The target is a DUF4440 domain-containing protein from Pseudomonadota. Its binding site is formed mostly by β-strands, with a few loop residues, and mixes aromatic and aliphatic side chains with polar and charged ones.

Target sequence: MQLSFWHWAICAALIAAPVQAGQEVGDYRSLPKDLAAAATAYDLAQFKSNRPELERLLADDYTLAGSSGKNQTKAEYIADAVAPGSKTSYVAISQQVTKVWPGGAVLGGMVDAKGYNHGKAFSIRARFVDVWAKRNGQWQVIFTQVNEAP

Starting binder sequence: MEKLKKKIKKGKVTKKDAKKFVKVLEKEGNSDLAFALKQLVKYGSDKQIHKIVEVFYKLYLEWKKEQ

Predicted complex (target, then binder):
């Protein structure tokens, strides 16, 4: 894998990448522009398993908490997302809830997602909430709560 | 808040503690942070509550620094 080639291709694609049908990116038009851009980039990074963007957009102290009490660190989450045999083939975000305050936000909703994780098929419907903080002028996700729904 | 900090350190945070934290946030004038915490508590399992409160305590401290 040629890192210099990947860096050039990734940068060019991020400038003009359209949102695909099926609501792969949430509706962030009512948010402050910098937060909307970060949230859009994060949704795309998750869908496309974009490691450089996931590394940038997740805080170093990031935790994902599932309903069972088992948690993932930033490193564990990214490793799963970019592992061989891992990909998202479908994602739909609905029932969005947003709240913004100085230096922080919650961006949540329902997600329907399908794909593969380490080569094993998955299909999930869940309520999620991403908790965002603005640190050193940059919006990052510091915590995600996920609760599976029927 | 000093009592909540101790409970966070001891890993003994309950949903009742989280609801009290919501009220503190409302009283101190950050109704948006309070609403956000309330949303996570509403859908949170008992096993998630400690981490939720720990995260929101950090957000509260960051917000207080901006005041």
């Amino acid at each position: 894998m040629q890192l210099s080639f990947w860096h050039w291709a990734i940068c060019a694609a991020l400038i003009a990448a359209p949102v695909q049908a099926g609501q792969e990116v949430g509706d962030y038009r009512s948010l402050p522009k910098d937060l909307a851009a970060a949230a859009t980039a994060y949704d795309l990074a998750q869908f496309k398993s974009n490691r450089p963007e996931l590394e940038r957009l997740l805080a170093d102290d990031y935790t994902l908490a599932g309903s069972s009490g088992k948690n993932q660190t930033k490193a564990e989450y990214i490793a799963d997302a970019v592992a061989p045999g891992s990909k998202t083939s479908y994602v739909a975000i609905s029932q969005q809830v947003t709240k913004v305050w100085p230096g922080g936000a919650v961006l949540g909703g329902m997600v329907d997602a399908k794909g593969y994780n380490h080569g094993k098929a998955f299909s999930i419907r869940a309520r999620f909430v991403d908790v965002w903080a603005k640190r050193n002028g940059q919006w990052q996700v510091i915590f995600t709560q996920v609760n599976e729904a029927p | 808040m000093e009592k909540l900090k101790k409970k966070i350190k001891k890993g003994k945070v309950t949903k009742k503690d989280a609801k009290k934290f919501v009220k503190v946030l409302e009283k101190e004038g950050n109704s948006d942070l309070a609403f956000a915490l309330k949303q996570l508590v509403k859908y949170g399992s008992d096993k998630q509550i400690h981490k939720i409160v720990e995260v929101f305590y950090k957000l509260y401290l960051e917000w207080k620094k901006e005041q």

The binder is a helical miniprotein of 67 residues that meets the target mainly through its third and fourth helices. Each candidate carries mutations in the binder and is compared with the parent, the best design so far. All structures here are computed, and every effect on binding is a prediction drawn from them rather than a measurement.

## Candidate 1: Ile52→Lys

With Ile52→Lys, the binder is predicted to grip the target less well. Ile52, in helix 4, rests against target Phe143. Lysine keeps that contact and adds a hydrogen bond to target Gln145, but the binder shifts, losing its salt bridge to target Lys99 and its hydrogen bond to the backbone of target Ser67. A charged group probably sits poorly in this nonpolar spot. The parent stays.

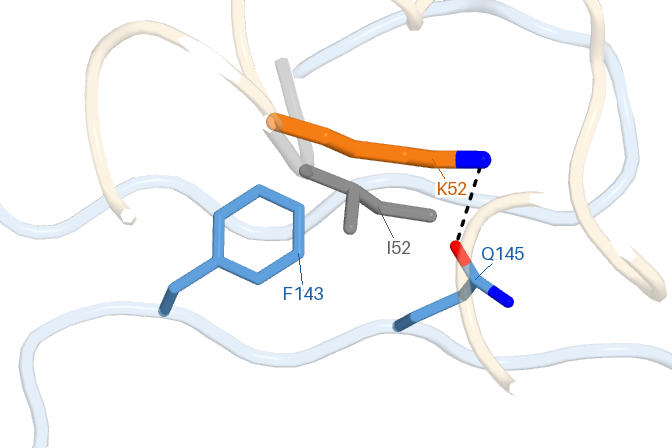
Ile52→Lys beside target Phe143 and Gln145, with the old side chain gray, the new one orange and target residues blue. Throughout, dashed lines are the polar contacts of just the one model drawn; the text follows the consensus of the predictions, so the two can differ.

## Candidate 2: Asp32→Glu

Following Asp32→Glu, the modelled complex shows essentially unchanged binding. Asp32, in helix 3, forms a salt bridge with target Lys99 and touches target Trp101. The longer glutamate gives up the bridge and lies against target Val100 and Trp101, which suggests that the ion pair contributes little. The mutation is not kept.

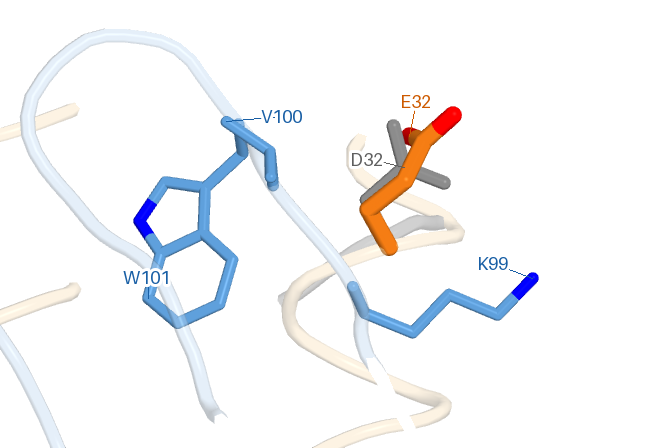
Asp32→Glu with target Lys99, Val100 and Trp101.

## Candidate 3: Phe35→Tyr

After Phe35→Tyr, the predicted affinity is about the same. Either ring lies against target Lys99 from helix 3, and the added hydroxyl finds no steady partner. Binder Ile52 picks up contact with target Gln145, to no evident benefit. Phenylalanine remains.

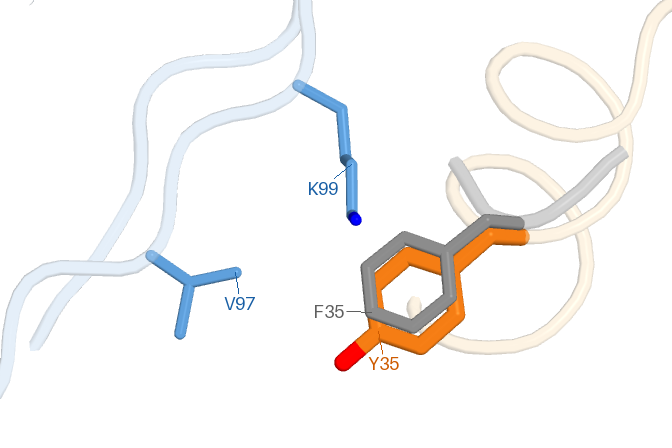
Phe35→Tyr near target Val97 and Lys99.

## Candidate 4: Gln48→Gly

It would seem that Gln48→Gly leaves the predicted affinity lower. From helix 4, Gln48 hydrogen-bonds to target Asn147 and to the backbone of target Ala65, Gly66 and Val146. Glycine makes no lasting contact, and nearby binder Ser45 and Lys47 lose interactions with target Ser67 and Ser68. The cost may reflect both the missing side chain and glycine's tendency to loosen a helix. The parent stands.

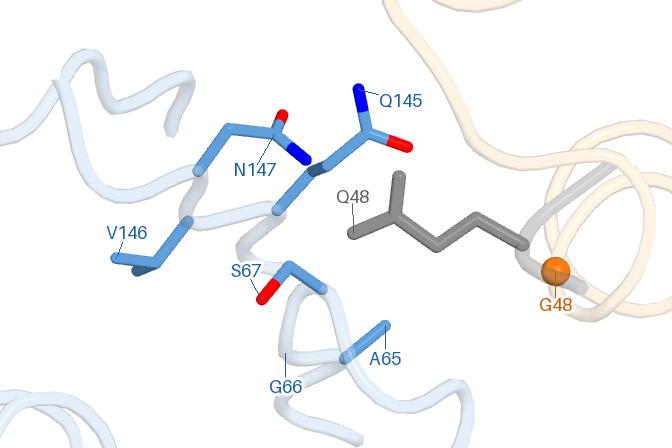
Gln48→Gly among target Ala65, Gly66, Ser67, Gln145, Val146 and Asn147.

## Candidate 5: Ala36→Leu

The Ala36→Leu variant's modelled grip is looser than before. The methyl group of Ala36, in helix 3, fits against target Trp101 and Val106. Leucine also reaches target Lys99, but binder Phe35, Leu40 and Tyr43 lose their respective contacts with target Lys99, Phe143 and Arg127. The extra bulk appears to prop the helix away from the strands, and alanine stays.

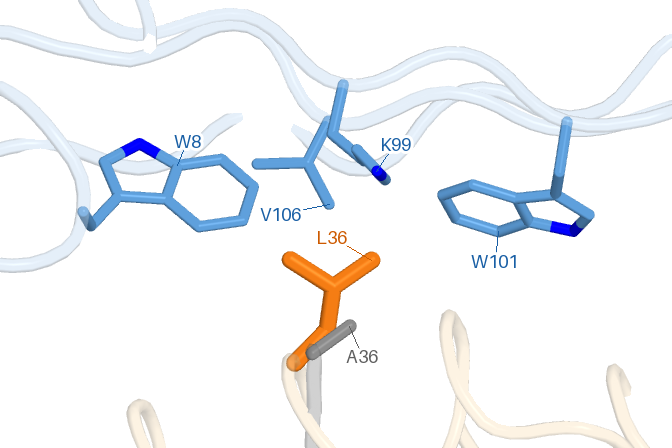
Ala36→Leu with target Trp8, Lys99, Trp101 and Val106, the old binder laid onto the new pose.

## Candidate 6: Glu62→Asp

When Glu62→Asp is applied, binding is expected to persist largely unchanged. Glu62, late in helix 4, pairs with target Arg135, whereas the shorter aspartate has no steady partner. Salt bridges at an interface's edge compete with water and often yield little, which may be the case here. The mutation is set aside.

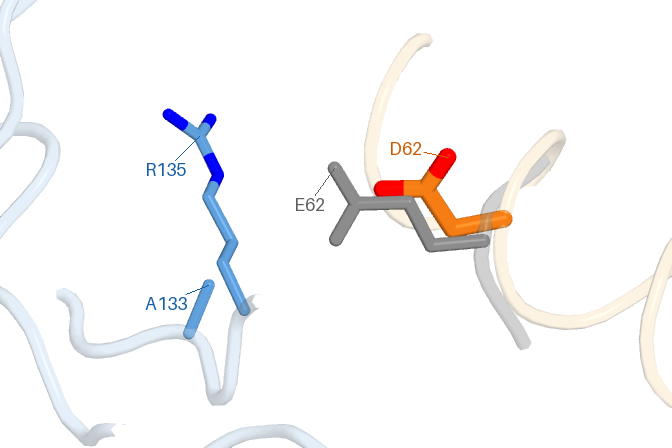
Glu62→Asp near target Ala133 and Arg135.

## Candidate 7: Gln48→Met and Val55→Asp

With Gln48→Met and Val55→Asp, the binder is predicted to grip the target far more weakly. Methionine touches target Ala65, Asn71 and Phe143 but cannot reproduce glutamine's hydrogen bonds. Val55, in helix 4, lies on target Ile142 and Phe143; aspartate leaves Phe143 and brings a negative charge close to target Asp61. The binder shifts, and helix 3 loses interactions with target Lys99, Arg127 and Gln145. Either mutation could be responsible, and neither is kept.

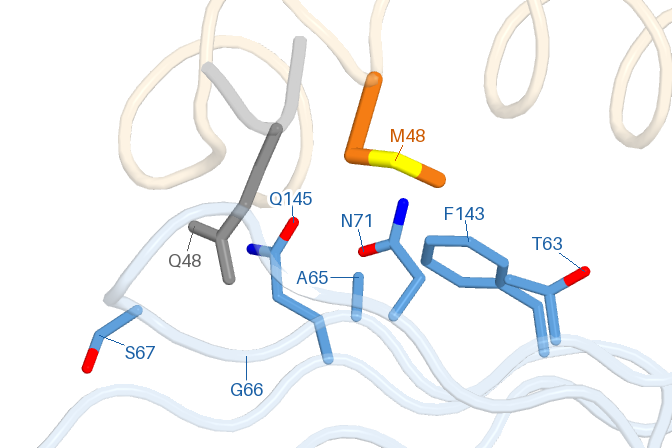
Gln48→Met with target Thr63, Ala65, Gly66, Ser67, Asn71, Phe143 and Gln145.

## Candidate 8: Leu59→Met

Following Leu59→Met, the complex shows much the same computed binding. Leu59, in helix 4, touches target Trp101 and Ile142, while methionine settles on target Val131. Binder Val55 loses target Ile142, and binder Glu62 its salt bridge. This patch seems to accept more than one nonpolar arrangement. Leucine remains.

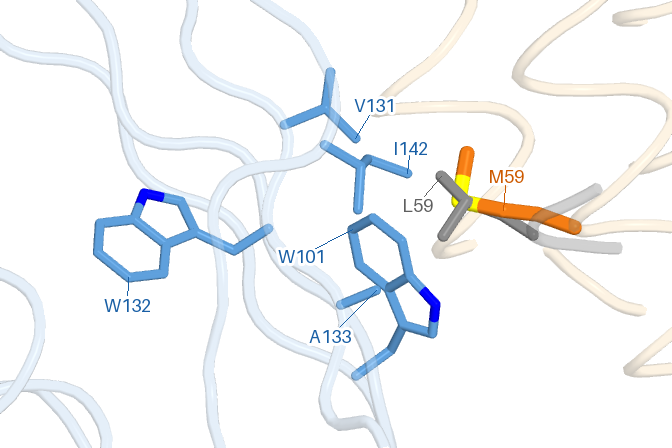
Leu59→Met among target Trp101, Val131, Trp132, Ala133 and Ile142.

## Candidate 9: Leu25→Ile

After Leu25→Ile, the predicted affinity is higher. Neither side chain, in helix 2, makes steady contact with the target, but the binder's loop residue Asn30 now touches target Trp101. Altered packing within the binder may reposition that loop, though the contacts do not establish a cause. This candidate becomes the parent.

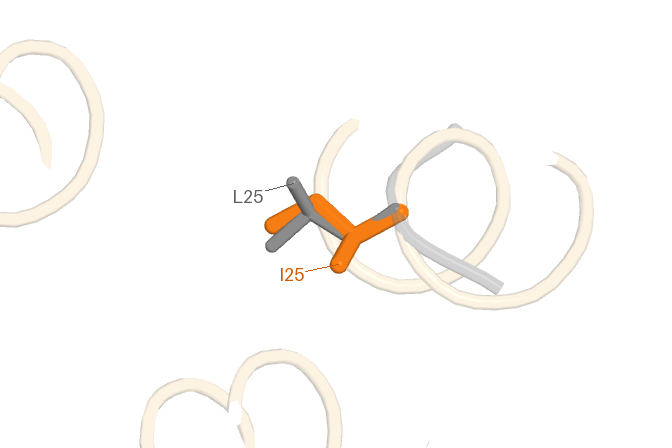
Leu25→Ile, with no target residue close enough to be drawn.

## Candidate 10: Lys47→Asp

It would seem that Lys47→Asp leaves the computed affinity where it was. Both residues lie against target Ser68 and Gly69, early in helix 4, and binder Gln48 gains a hydrogen bond to target Gln145. These uncharged target residues appear indifferent to the charge reversal. Lysine stays.

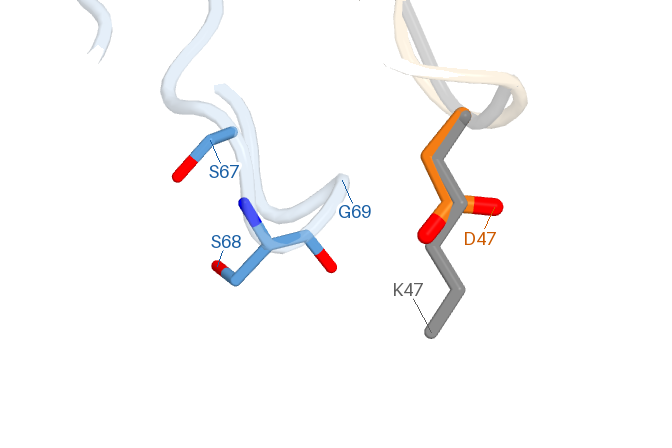
Lys47→Asp beside target Ser67, Ser68 and Gly69.

## Candidate 11: Leu33→Met and His50→Asn

The Leu33→Met, His50→Asn variant's predicted grip is tighter than before. Position 33, in helix 3, touches target Trp101 with either side chain, while position 50, in helix 4, has no steady target contact in either form. Binder Phe56 now reaches Trp101 too. Flexible methionine may let the binder close around the indole ring, but the two mutations' effects cannot be separated. Both pass into the new parent.

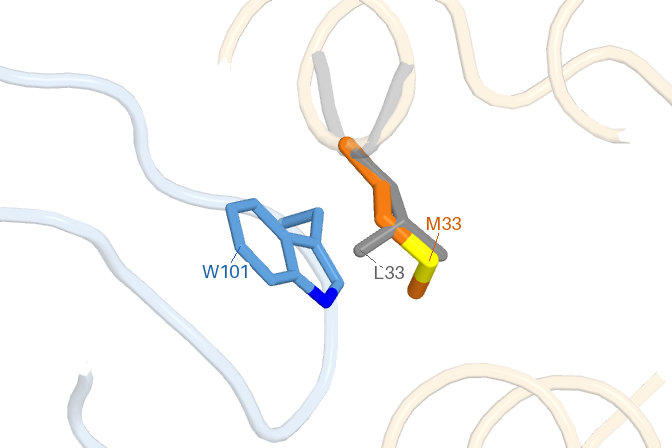
Leu33→Met against target Trp101.

## Candidate 12: Gln39→Tyr

When Gln39→Tyr is applied, binding is predicted to strengthen. Gln39, in helix 3, only grazes target Val97. Tyrosine covers target Val97 and Val129 and hydrogen-bonds to target Arg127, although binder Lys58 loses its salt bridge with target Asp61. A ring tipped with a hydroxyl plausibly suits a nonpolar patch bordered by arginine. Tyr39 is carried forward.

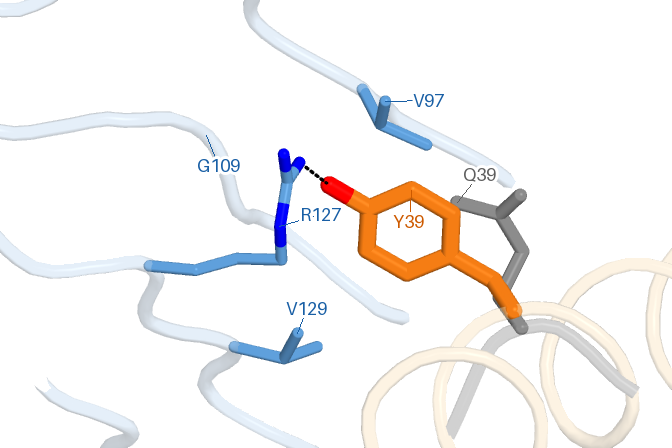
Gln39→Tyr with target Val97, Gly109, Arg127 and Val129.

## Candidate 13: Asn30→Met and Ala36→Met

With Asn30→Met and Ala36→Met, the binder is expected to grip the target less well. Met30 touches target Trp101, as asparagine does. Met36 keeps target Val106 and reaches target Val97 and Lys99, but leaves Trp101, as does binder Phe56. Crowding at position 36 would agree with the leucine result, though Met30 may contribute. The parent is retained.

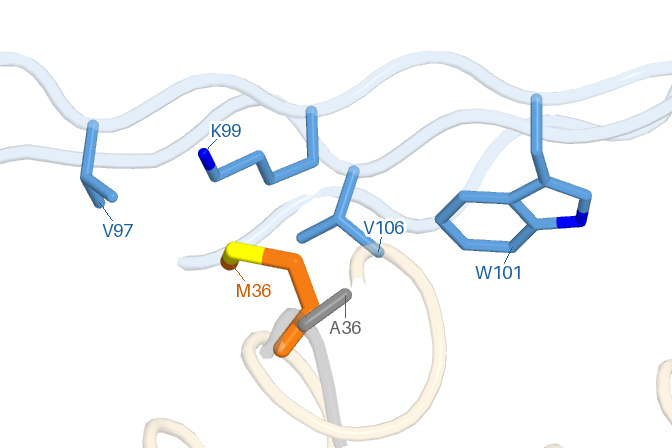
Ala36→Met among target Val97, Lys99, Trp101 and Val106.

## Candidate 14: Leu40→Gln

Following Leu40→Gln, the modelled complex shows about the same binding. Leu40, in helix 3, touches target Val129, Phe143 and Gln145, with a backbone hydrogen bond to the last. Glutamine loses Phe143 but adds a side-chain hydrogen bond to Gln145. Elsewhere, binder Tyr43 gains a backbone hydrogen bond to target Asn147, while binder Phe56 leaves target Trp101 and Val131. Polar gains may offset the lost packing. Leucine stays.

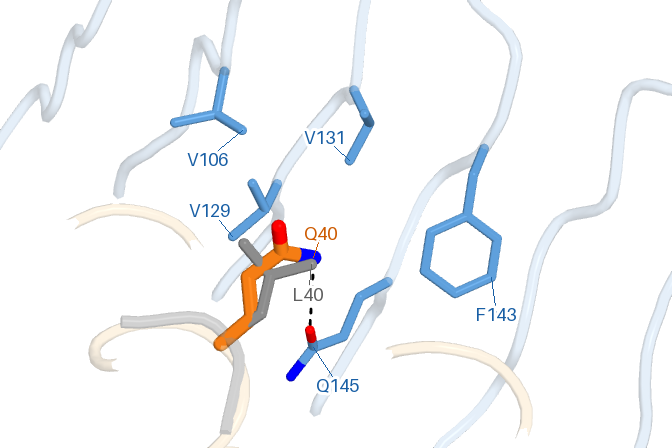
Leu40→Gln with target Val106, Val129, Val131, Phe143 and Gln145.

## Candidate 15: Phe35→Gln and Lys47→Glu

After Phe35→Gln and Lys47→Glu, the computed affinity is effectively the same. Gln35 still lies on target Lys99, and Glu47 on target Ser68 and Gly69. Helix 3 gains contacts with target Lys99, Val100 and Val106, without apparent benefit. Neither the ring at 35 nor the positive charge at 47 seems necessary. The parent is unchanged.

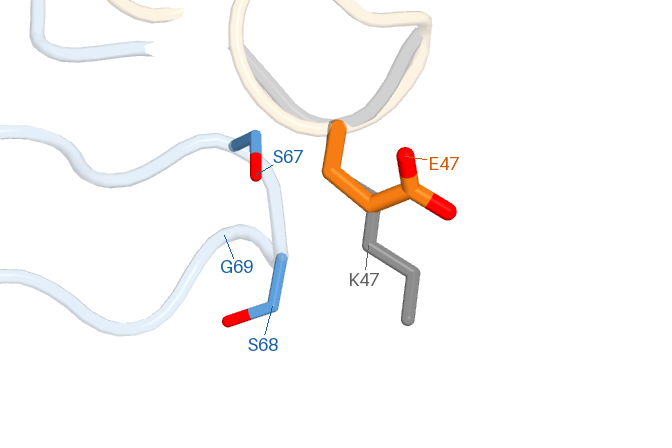
Lys47→Glu beside target Ser67, Ser68 and Gly69.

## Candidate 16: Val55→Ala

It would seem that Val55→Ala leaves the predicted affinity roughly where it was. Alanine keeps target Phe143 but no longer reaches target Ile142. Perhaps in compensation, binder Tyr43, Lys58 and Leu59 gain interactions with target Asn147, Asp61 and Trp101, respectively. A smaller nonpolar residue appears acceptable here, but valine remains.

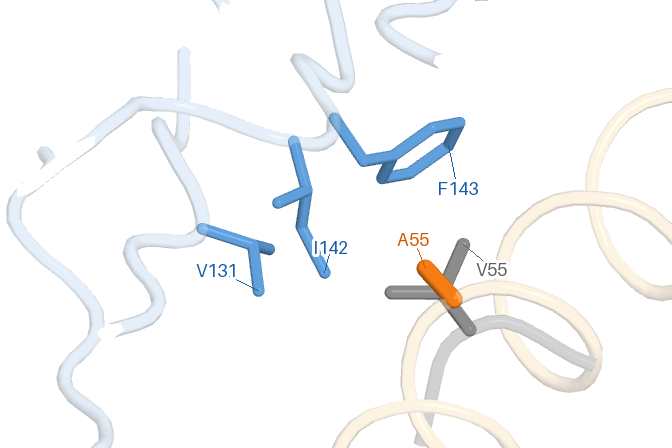
Val55→Ala near target Val131, Ile142 and Phe143.

## Candidate 17: Met33→Ile and Ala36→Thr

The Met33→Ile, Ala36→Thr variant's modelled grip is much looser than before. Ile33 still touches target Trp101, but Thr36 retains only target Val106. Binder Asn30 and Phe56 also lose Trp101, and binder Val55 loses target Ile142. Both new residues branch at the β-carbon, which may strain helix 3 and spoil its fit around the tryptophan. Their individual shares are unknown, and both are dropped.

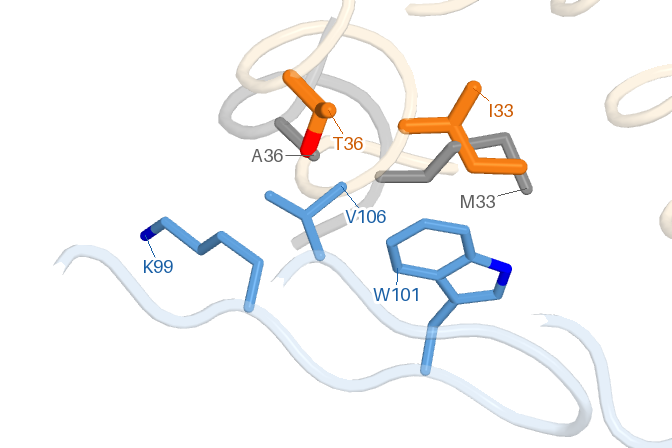
Ala36→Thr and Met33→Ile with target Lys99, Trp101 and Val106.

## Candidate 18: Gln48→Thr

When Gln48→Thr is applied, binding is expected to hold about steady. Threonine loses glutamine's hydrogen bonds and merely brushes target Ala65, Gly66, Gly69 and Gln145. Binder Tyr43 gains a backbone hydrogen bond to target Asn147 and binder Leu59 reaches target Ala133, while binder Leu40 and Ser45 lose some packing. Glutamine's network thus seems dispensable in this parent, and the contacts do not fully explain why threonine fares better than glycine did earlier. Glutamine stays.

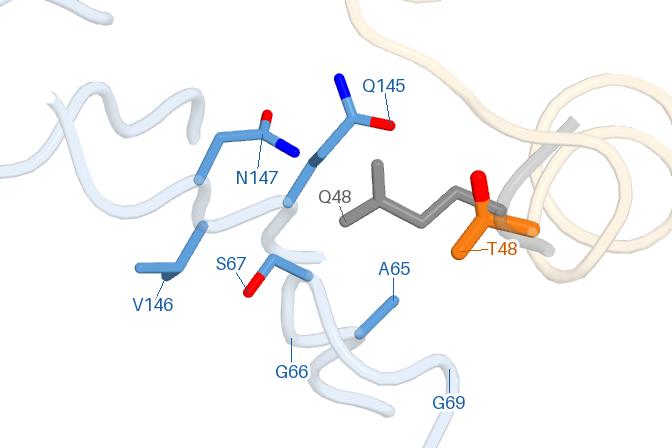
Gln48→Thr among target Ala65, Gly66, Ser67, Gly69, Gln145, Val146 and Asn147.

## Candidate 19: Lys47→Gly

With Lys47→Gly, the binder is predicted to grip the target about as well as before. Lysine's contacts with target Ser68 and Gly69 dwindle to a light touch on Gly69. As with the acidic replacements, the side chain here appears to matter little. The parent is kept.

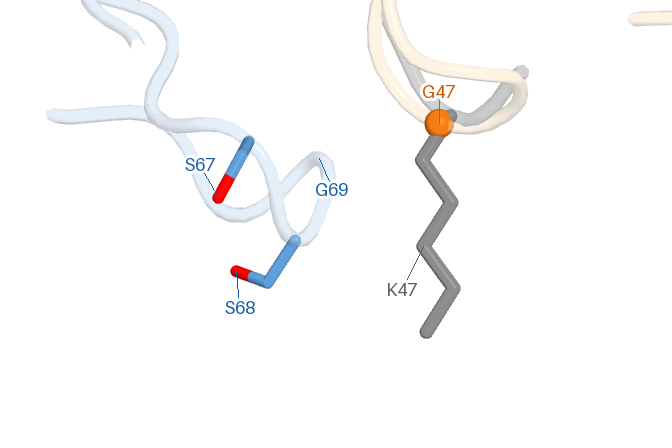
Lys47→Gly beside target Ser67, Ser68 and Gly69.

## What the target favors

The best design is candidate 12, which carries Leu25→Ile, Leu33→Met, His50→Asn and Gln39→Tyr. It is predicted to bind far better than the starting binder, and its interface is modelled with confidence.

Final binder sequence: MEKLKKKIKKGKVTKKDAKKFVKVIEKEGNSDMAFALKYLVKYGSDKQINKIVEVFYKLYLEWKKEQ

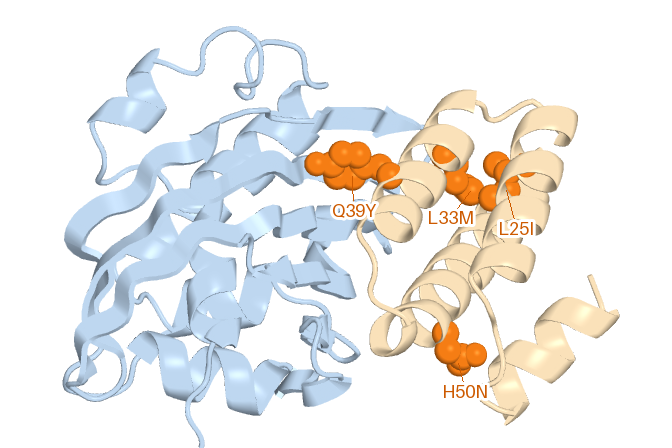
The whole final complex, with the target pale blue, the binder pale orange and the side chains that differ from the start as orange spheres.

The predictions favor close packing around target Trp101, supplied by binder Asn30, Asp32, Met33, Ala36 and Phe56. Position 36 is best left as alanine, since every candidate with a larger residue there fares worse. At binder position 39 they favor tyrosine, which covers target Val97 and Val129 and bonds to target Arg127. Ile25, and Asn50 together with Met33, belong to the favored design despite lying off the interface.

Over target Ile142 and Phe143, the models favor nonpolar binder residues at 52, 55 and 59, with some latitude at the latter two. Binder position 40 accepts leucine or glutamine, and position 48 suits a polar residue, glutamine or threonine. Positions 35 and 47 tolerate varied side chains, and the salt bridges from 32 and 62 seem expendable.

The predictions argue against bulk at binder position 36, lysine at 52 and glycine at 48, and most strongly against the pairings of Met48 with Asp55 and of Ile33 with Thr36.